# Mutational analysis of a nanobody designed against dihydrofolate reductase

The target was dihydrofolate reductase from Pseudomonadota.

Target sequence: MIHLISAVGRSGQLGLDNKLPWHCPEDLKWFKEMTMGQVVVVGHNTAQTLPPLPGRWIHVMGRDQTCQEVIEAFPDLDIWIIGGAKTYAKWLPYVDRFHINVIDYDGPADTWMPALFADRTKEAVR

Starting nanobody, numbered sequentially along the chain: QVQLVESGGGLVQVGGSLRLSCVVSGSVSDDYNMGWYRQAPGKRREMVADINDLGRAAYAGSVKGRFTISRDNAKKTSYLQMNNVKPEDTGVYYCRLFYNGEYWGQGTQVTVSS

In silico complex, binder last:
Amino acid sequence: MIHLISAVGRSGQLGLDNKLPWHCPEDLKWFKEMTMGQVVVVGHNTAQTLPPLPGRWIHVMGRDQTCQEVIEAFPDLDIWIIGGAKTYAKWLPYVDRFHINVIDYDGPADTWMPALFADRTKEAVR
Amino acid sequence: QVQLVESGGGLVQVGGSLRLSCVVSGSVSDDYNMGWYRQAPGKRREMVADINDLGRAAYAGSVKGRFTISRDNAKKTSYLQMNNVKPEDTGVYYCRLFYNGEYWGQGTQVTVSS
Repeated sequence: MIHLISAVGRSGQLGLDNKLPWHCPEDLKWFKEMTMGQVVVVGHNTAQTLPPLPGRWIHVMGRDQTCQEVIEAFPDLDIWIIGGAKTYAKWLPYVDRFHINVIDYDGPADTWMPALFADRTKEAVR
Repeated sequence: QVQLVESGGGLVQVGGSLRLSCVVSGSVSDDYNMGWYRQAPGKRREMVADINDLGRAAYAGSVKGRFTISRDNAKKTSYLQMNNVKPEDTGVYYCRLFYNGEYWGQGTQVTVSS
């Protein structure tokens, strides 16, 4: 089963200068609770600033790697897509479940959630 | 600076066994993930096995039941025990570490011959 998990700003903001533009400890607790013991898939750029994630398997998506190749690498495990924006867009056709936390932030960003998924994610707000 | 050094590669007969080792040097705490990837000529690098900081292993379907990954935190070392090897297992095997980013070793050649 393929999961997409994201925290987004009110306008769909995902990042600024390869970091989260906000500080939200409760989002980090929620992310940990949802992903513990899971395979997480991350894009190359996001991986460069990703801290250790205890209790998880971290797969960095190769530039030319297909989603099917990743699925075959973890055949008995659910897969959790954790970003960034290009990786979310690439995985969208495969996602079975969305887990979206909307953060109370409407400031600057240089990375945004793909607009095609906005309607599918509105009901997952916690 | 974090560095990874693989060892144990070489020639092995079909159905045989080989053990790869990867030693991590540098300052890391025990919450790193380690893994083994391989690349055959003309193919992309593929995941073989991954072991998280709690010692839980995940395997690619093509090696499950034949290969075993393990880790020794005191030695900062990961092992890949390769049993019942097949010609398809031929390739360069890379040690991978995830700890504040992703690190790779230079690779060790494994060649399976009949």

All structures and effects on binding were computed, not measured.

## 1. D31L and N100F

Following D31L in CDR1 and N100F in CDR3, predicted binding was enhanced. Leu31 lay against target Pro52, as the aspartate had, while Phe100 extended the asparagine's contact with Pro52 to Pro51. Binder Asn52 also gained a hydrogen bond to the target's Gly55 backbone. Nonpolar side chains probably suited the proline rings, although neither mutation could be credited alone. The mutant became the parent sequence.

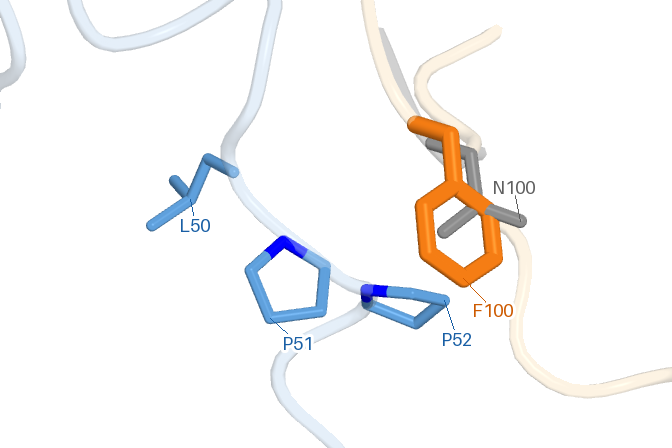
N100F beside target Leu50, Pro51 and Pro52, with the old side chain in gray, the new one in orange and target residues in blue. Dashes in these pictures mark polar contacts in a single prediction; some don't hold up in repeat predictions, and the text doesn't count them.

## 2. L54E

The CDR2 mutant L54E showed about the same predicted affinity as the parent sequence and was not retained. Glutamate rested on target Gly55 as leucine had, suggesting that this contact tolerated a charge. Binder Asn52 lost its new hydrogen bond at no evident cost.

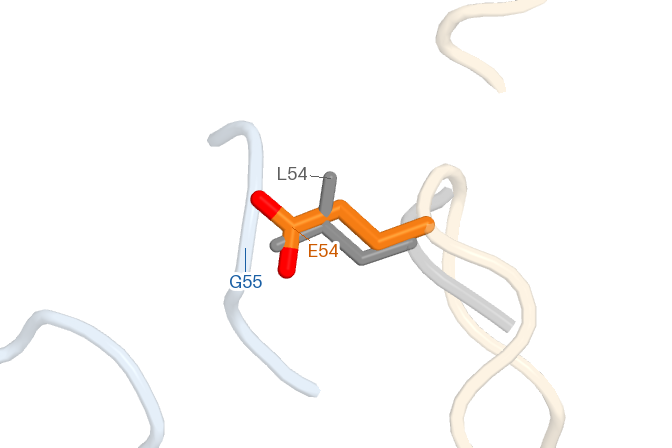
L54E beside target Gly55.

## 3. D53L and A57F

By the model's reckoning, the CDR2 mutant carrying D53L and A57F bound far more weakly, and it was discarded. Asp53 had contacted target Pro54 and hydrogen-bonded to the Gly55 backbone, while Ala57 had grazed target Trp57. The mutant could not be placed reliably, so lost hydrogen bonding and added bulk remained only possible causes.

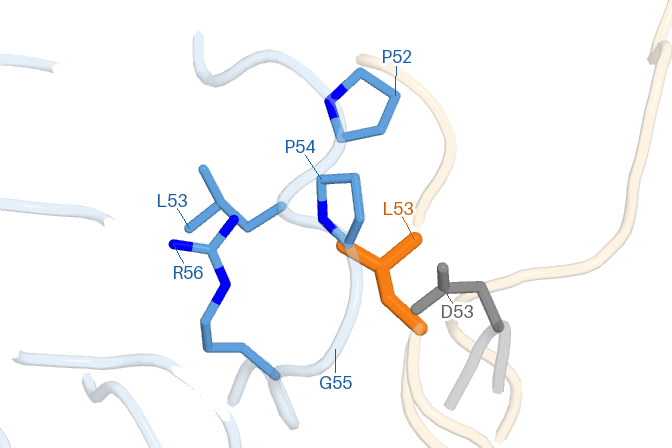
D53L, with the mutant superposed on the earlier pose, near target residues Pro52 to Arg56.

## 4. F98Y

With F98Y in CDR3, the nanobody was predicted to bind less well, and the parent sequence was kept. Phe98 had packed against target Leu50, Ile58 and Val60. Tyrosine stayed on Ile58 and Val60 but exchanged the Leu50 packing for hydrogen bonds to the backbone of Ala47 and Leu50. Binder Asn52 again lost its hydrogen bond. The new polar contacts brought no net benefit, perhaps because burying a hydroxyl costs it its bonds to water.

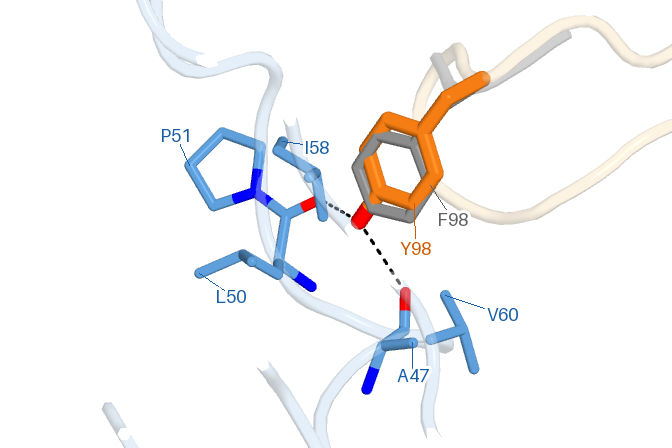
F98Y among target Ala47, Leu50, Pro51, Ile58 and Val60.

## 5. D53Y

D53Y rendered the modelled nanobody less adherent to the target and was rejected. Tyrosine made no stable contact in place of the aspartate's hold on target Pro54 and Gly55. Binder Leu31 left target Pro52, and binder Asn33 and Tyr37 lost their hydrogen bonds. New contacts from CDR2 to target Trp57, Phe74 and Leu77 did not compensate. The short, hydrogen-bonding aspartate thus appeared to help seat the nanobody.

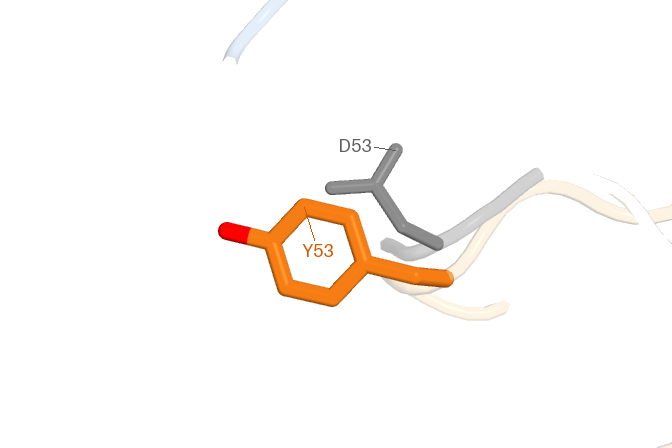
D53Y, with the earlier binder superposed on the new pose and no target residue near enough to be drawn.

## 6. F98V

When F98V was introduced, predicted affinity slipped, and the parent sequence stood. Valine reached target Ile58 but not Leu50 or Val60, and framework Tyr37 lost its hydrogen bond to target His59. Although nonpolar, valine was presumably too small to span the patch that the aromatic ring had covered.

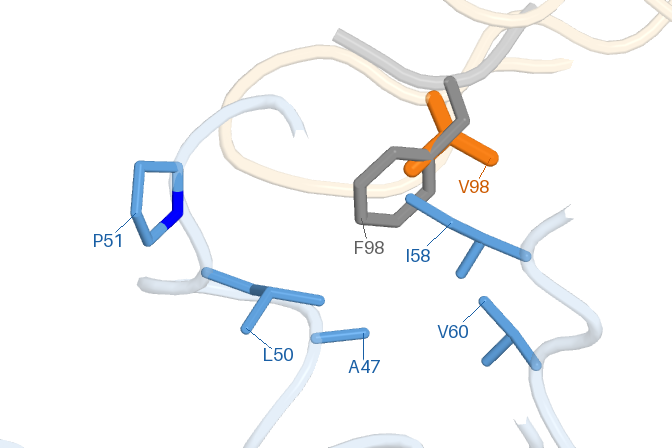
F98V among target Ala47, Leu50, Pro51, Ile58 and Val60.

## 7. N52F

Following N52F in CDR2, predicted binding was greatly reduced, and the mutation was dropped. Asparagine had lain against target Trp57 and hydrogen-bonded to the Gly55 backbone. No dependable pose emerged for the mutant, so crowding by the larger ring could only be suspected.

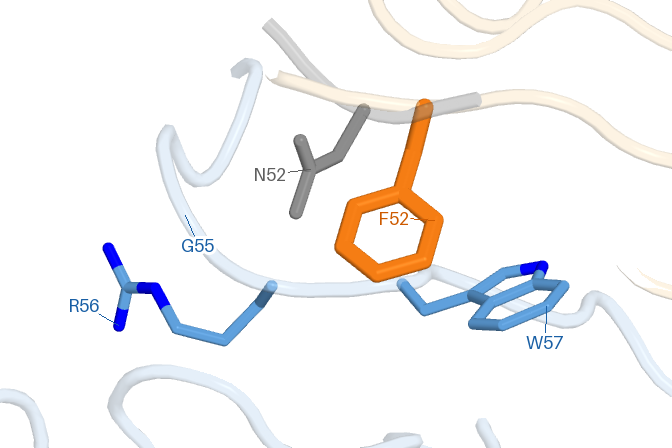
N52F near target Gly55, Arg56 and Trp57.

## 8. M34I

The CDR1 mutant M34I showed a gain in predicted affinity and became the parent sequence. Neither methionine nor isoleucine made lasting contact with the target, and binder Asn52 lost its hydrogen bond, so the contacts did not explain the result. This position usually faces the nanobody core, where isoleucine may have steadied the loop.

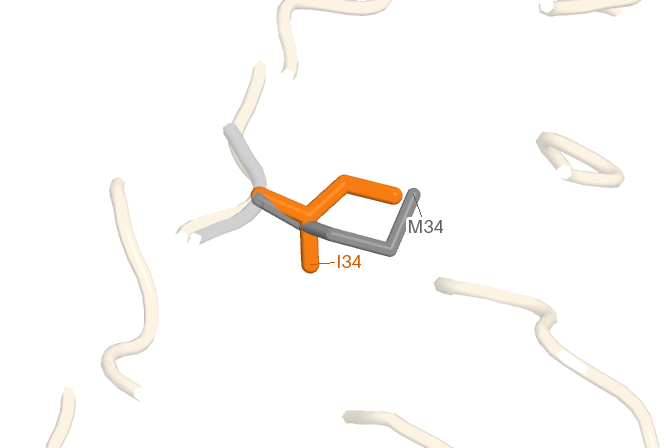
M34I, with no target residue near enough to be drawn.

## 9. A57G

According to the model, the CDR2 mutant A57G was a stronger binder, and it was carried forward. Glycine, like alanine, only brushed target Trp57. However, binder Asp50 gained a backbone hydrogen bond with Trp57, and framework Lys64 packed against target Asp76. The conformational freedom of glycine may have let CDR2 settle more closely along the target strand.

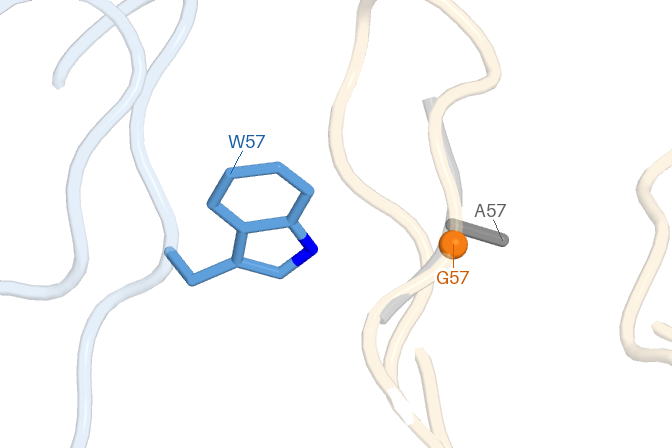
A57G beside target Trp57.

## 10. G101L

With G101L in CDR3, the nanobody was expected to bind less well, and glycine was kept. Its marginal contact with target Ala47 and Leu50 gave way to an equally faint one with Gln48, while binder Leu31 left target Pro52. Leucine added no useful packing and may have disturbed the turn of the loop.

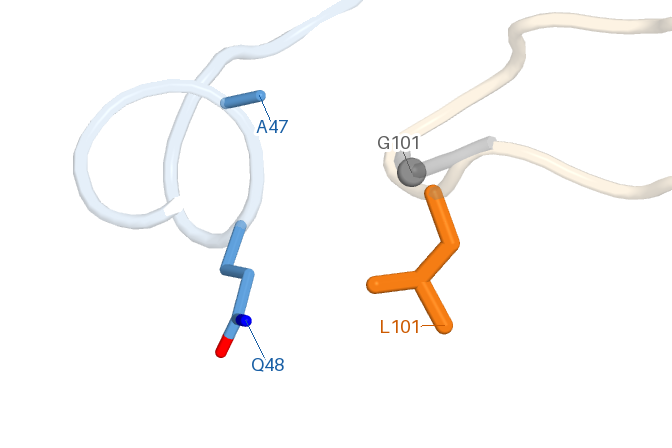
G101L near target Ala47 and Gln48.

## 11. N33V

N33V in CDR1 left the modelled nanobody about as adherent as before and was not adopted. Asparagine had hydrogen-bonded to the backbone of target Arg56, whereas valine lightly touched target Arg56, Trp57 and Ile58. The bond therefore seemed dispensable when a compact nonpolar group took its place.

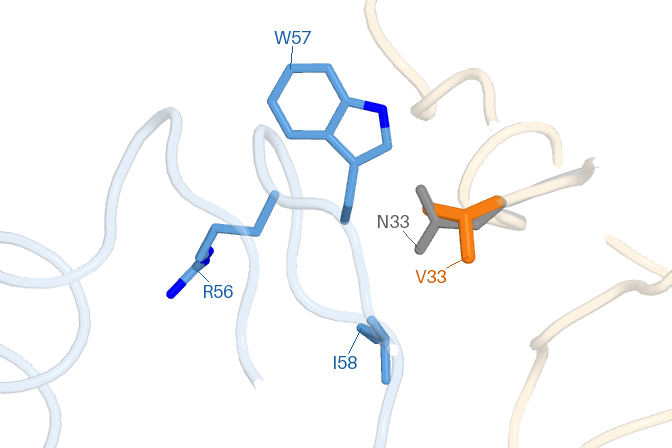
N33V beside target Arg56, Trp57 and Ile58.

## 12. N52P and R56H

When N52P and R56H were combined in CDR2, predicted affinity fell, and both were rejected. Proline kept the contact with target Trp57 and added Gly55, while histidine preserved the arginine's packing and backbone hydrogen bond with Trp57. Binder Asn33 reached target Ile58, but binder Leu54 and Lys64 lost their packing on target Gly55 and Asp76, respectively. Proline may have constrained the loop, though the mutations were not tested separately.

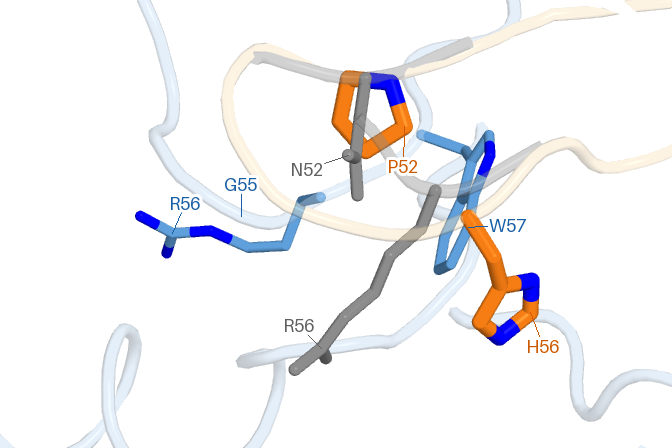
N52P and R56H beside target Gly55, Arg56 and Trp57.

## 13. L31D and N33S

Following L31D and N33S in CDR1, predicted binding was reduced, and the parent sequence was retained. The restored Asp31 still touched target Pro52, but Ser33 lost the bond to the target's Arg56 backbone and, unlike valine, offered no contact instead. Either that gap or the return of a charge beside the proline could have been responsible.

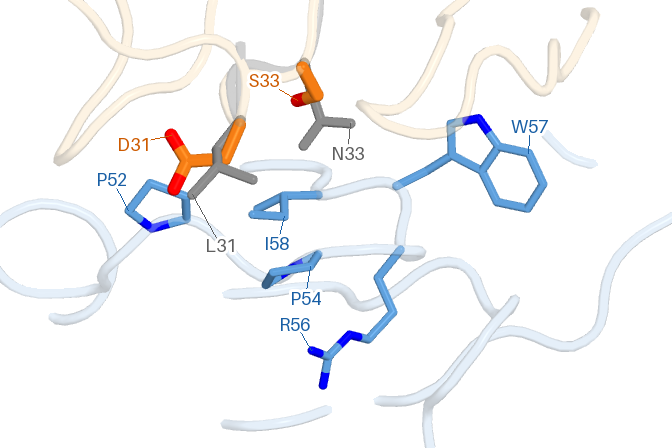
L31D and N33S near target Pro52, Pro54, Arg56, Trp57 and Ile58.

## 14. F98Y

F98Y, now in the background containing Ile34 and Gly57, roughly matched the predicted affinity of the parent sequence and was not kept. Tyrosine again traded packing on target Leu50 for hydrogen bonds to the Ala47 and Leu50 backbone, while remaining on Ile58 and Val60. Its own contacts did not explain why it fared differently this time, but in neither background did the hydroxyl help.

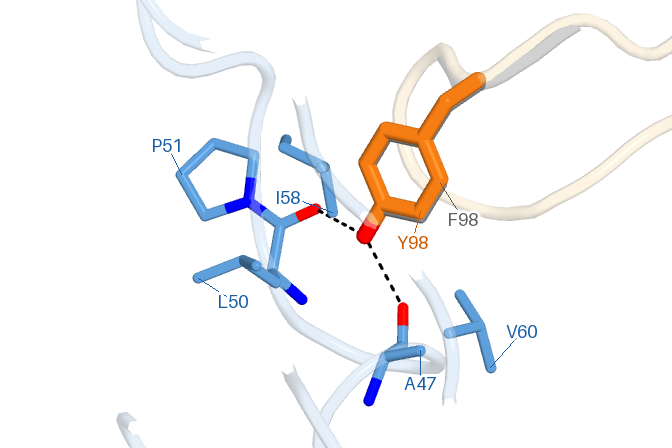
F98Y beside target Ala47, Leu50, Pro51, Ile58 and Val60.

## 15. G57A and F100N

In the model's estimate, the double reversion G57A and F100N was a weaker binder, and it was set aside. Asn100 touched target Pro52 but no longer Pro51, while Ala57 still only skimmed target Trp57. Binder Leu31 moved from target Pro52 to Pro54, and Lys64 lost its packing on target Asp76. The result agreed with the earlier gains without apportioning the loss between the positions.

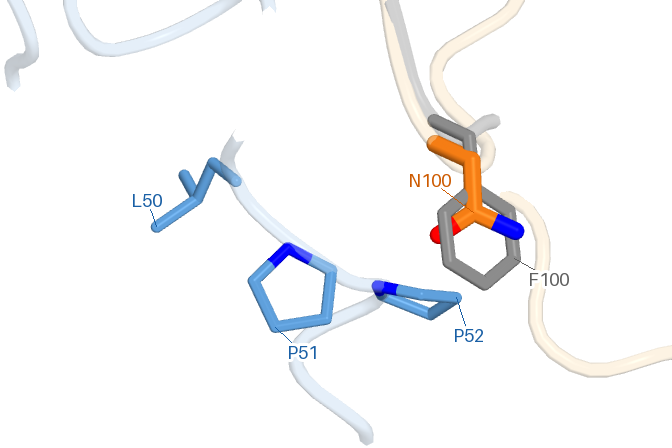
F100N beside target Leu50, Pro51 and Pro52.

## 16. N52F

With N52F in the current parent sequence, predicted binding was far poorer, and the mutation was again rejected. Where asparagine had touched only target Trp57, phenylalanine lay across Gly55, Arg56 and Trp57, and its backbone hydrogen-bonded to that of Gly55. The pose shifted, however. CDR1 found new contacts with target Leu53, Pro54 and Ile58, while binder Leu31, Tyr37 and Met47 lost their interactions with target Pro52, His59 and Phe74, respectively. The ring apparently fitted only by displacing the wider interface.

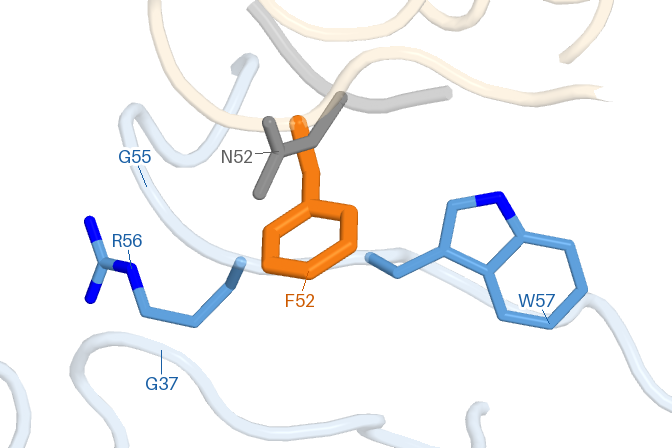
N52F near target Gly37, Gly55, Arg56 and Trp57.

## 17. Y99R

Y99R in CDR3 weakened the modelled association and was not carried forward. Tyrosine had packed on target Pro52, whereas arginine found no stable partner. Binder Tyr32 replaced Leu31 on that proline, and contacts appeared with target Thr49 and Gly55, but the hydrogen bond to His59 and packing on Asp76 were lost. A flexible, charged side chain was probably a poor substitute for an aromatic face against proline.

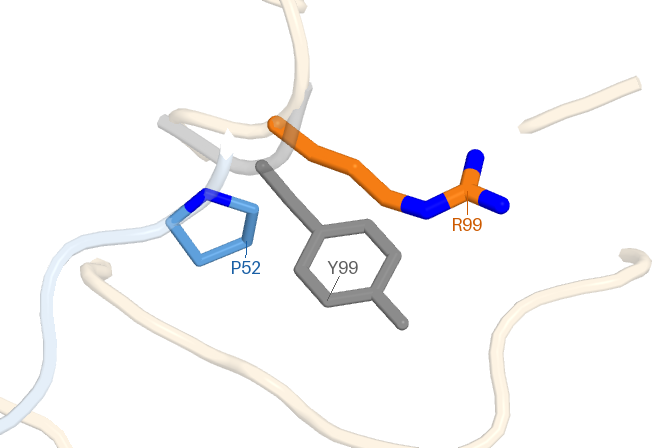
Y99R near target Pro52.

## 18. N33M

When N33M was made, predicted affinity declined, and asparagine was retained. Methionine replaced the hydrogen bond to the target's Arg56 backbone with packing on Trp57 and Ile58. Since valine had been tolerated, the longer side chain was a likelier cause than the lost bond alone.

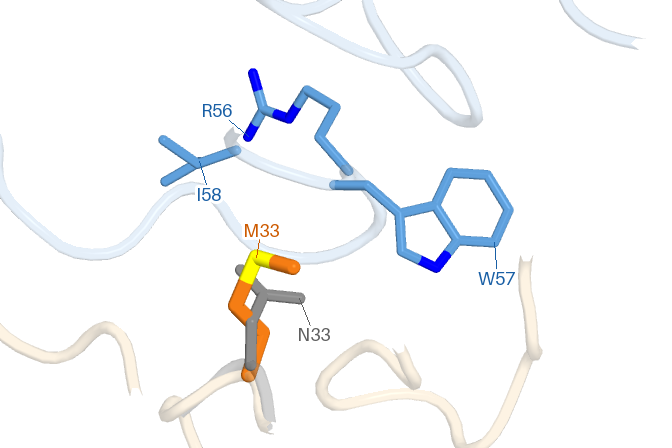
N33M beside target Arg56, Trp57 and Ile58.

## Final design and requirements of the target

The best design carried D31L, M34I, A57G and N100F. It was predicted to bind far better than the starting nanobody, with a confidently modelled interface.

Final sequence: QVQLVESGGGLVQVGGSLRLSCVVSGSVSDLYNIGWYRQAPGKRREMVADINDLGRGAYAGSVKGRFTISRDNAKKTSYLQMNNVKPEDTGVYYCRLFYFGEYWGQGTQVTVSS

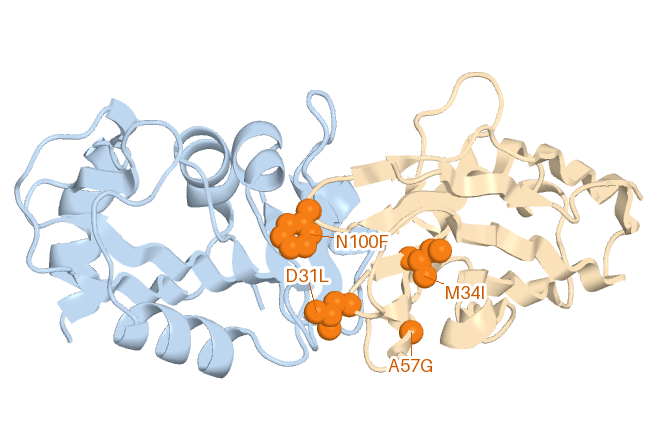
The final complex, with the target in pale blue, the binder in pale orange and side chains that differ from the start as orange spheres.

The predictions favored nonpolar cover of the target's Pro51 and Pro52, supplied by binder Leu31, Tyr99 and Phe100, and an aromatic ring at binder position 98 against target Leu50, Ile58 and Val60. Along the target segment from Pro54 to Ile58, they favored compact binder residues: Asn52, Asp53 and either asparagine or valine at position 33. Gly57 and Ile34 appeared to help indirectly, while position 54 tolerated a charge.

Other binder contacts were never tested in isolation. Asp50, Arg56 and Ala58 lay against target Trp57, Arg96 hydrogen-bonded to the Ile58 backbone, and Glu102 touched Val60. In the framework, Tyr37 engaged target His59, Met47 packed on Ala73 and Phe74, and Arg44 and Lys64 formed salt bridges with Glu69 and Asp76, respectively.

The predictions most strongly disfavored phenylalanine at binder position 52 and the pairing of Leu53 with Phe57. They also argued against methionine at 33, tyrosine at 53, valine at 98, arginine at 99 and leucine at 101. Overall, they favored side chains that preserved the existing pose over those that merely added local contacts.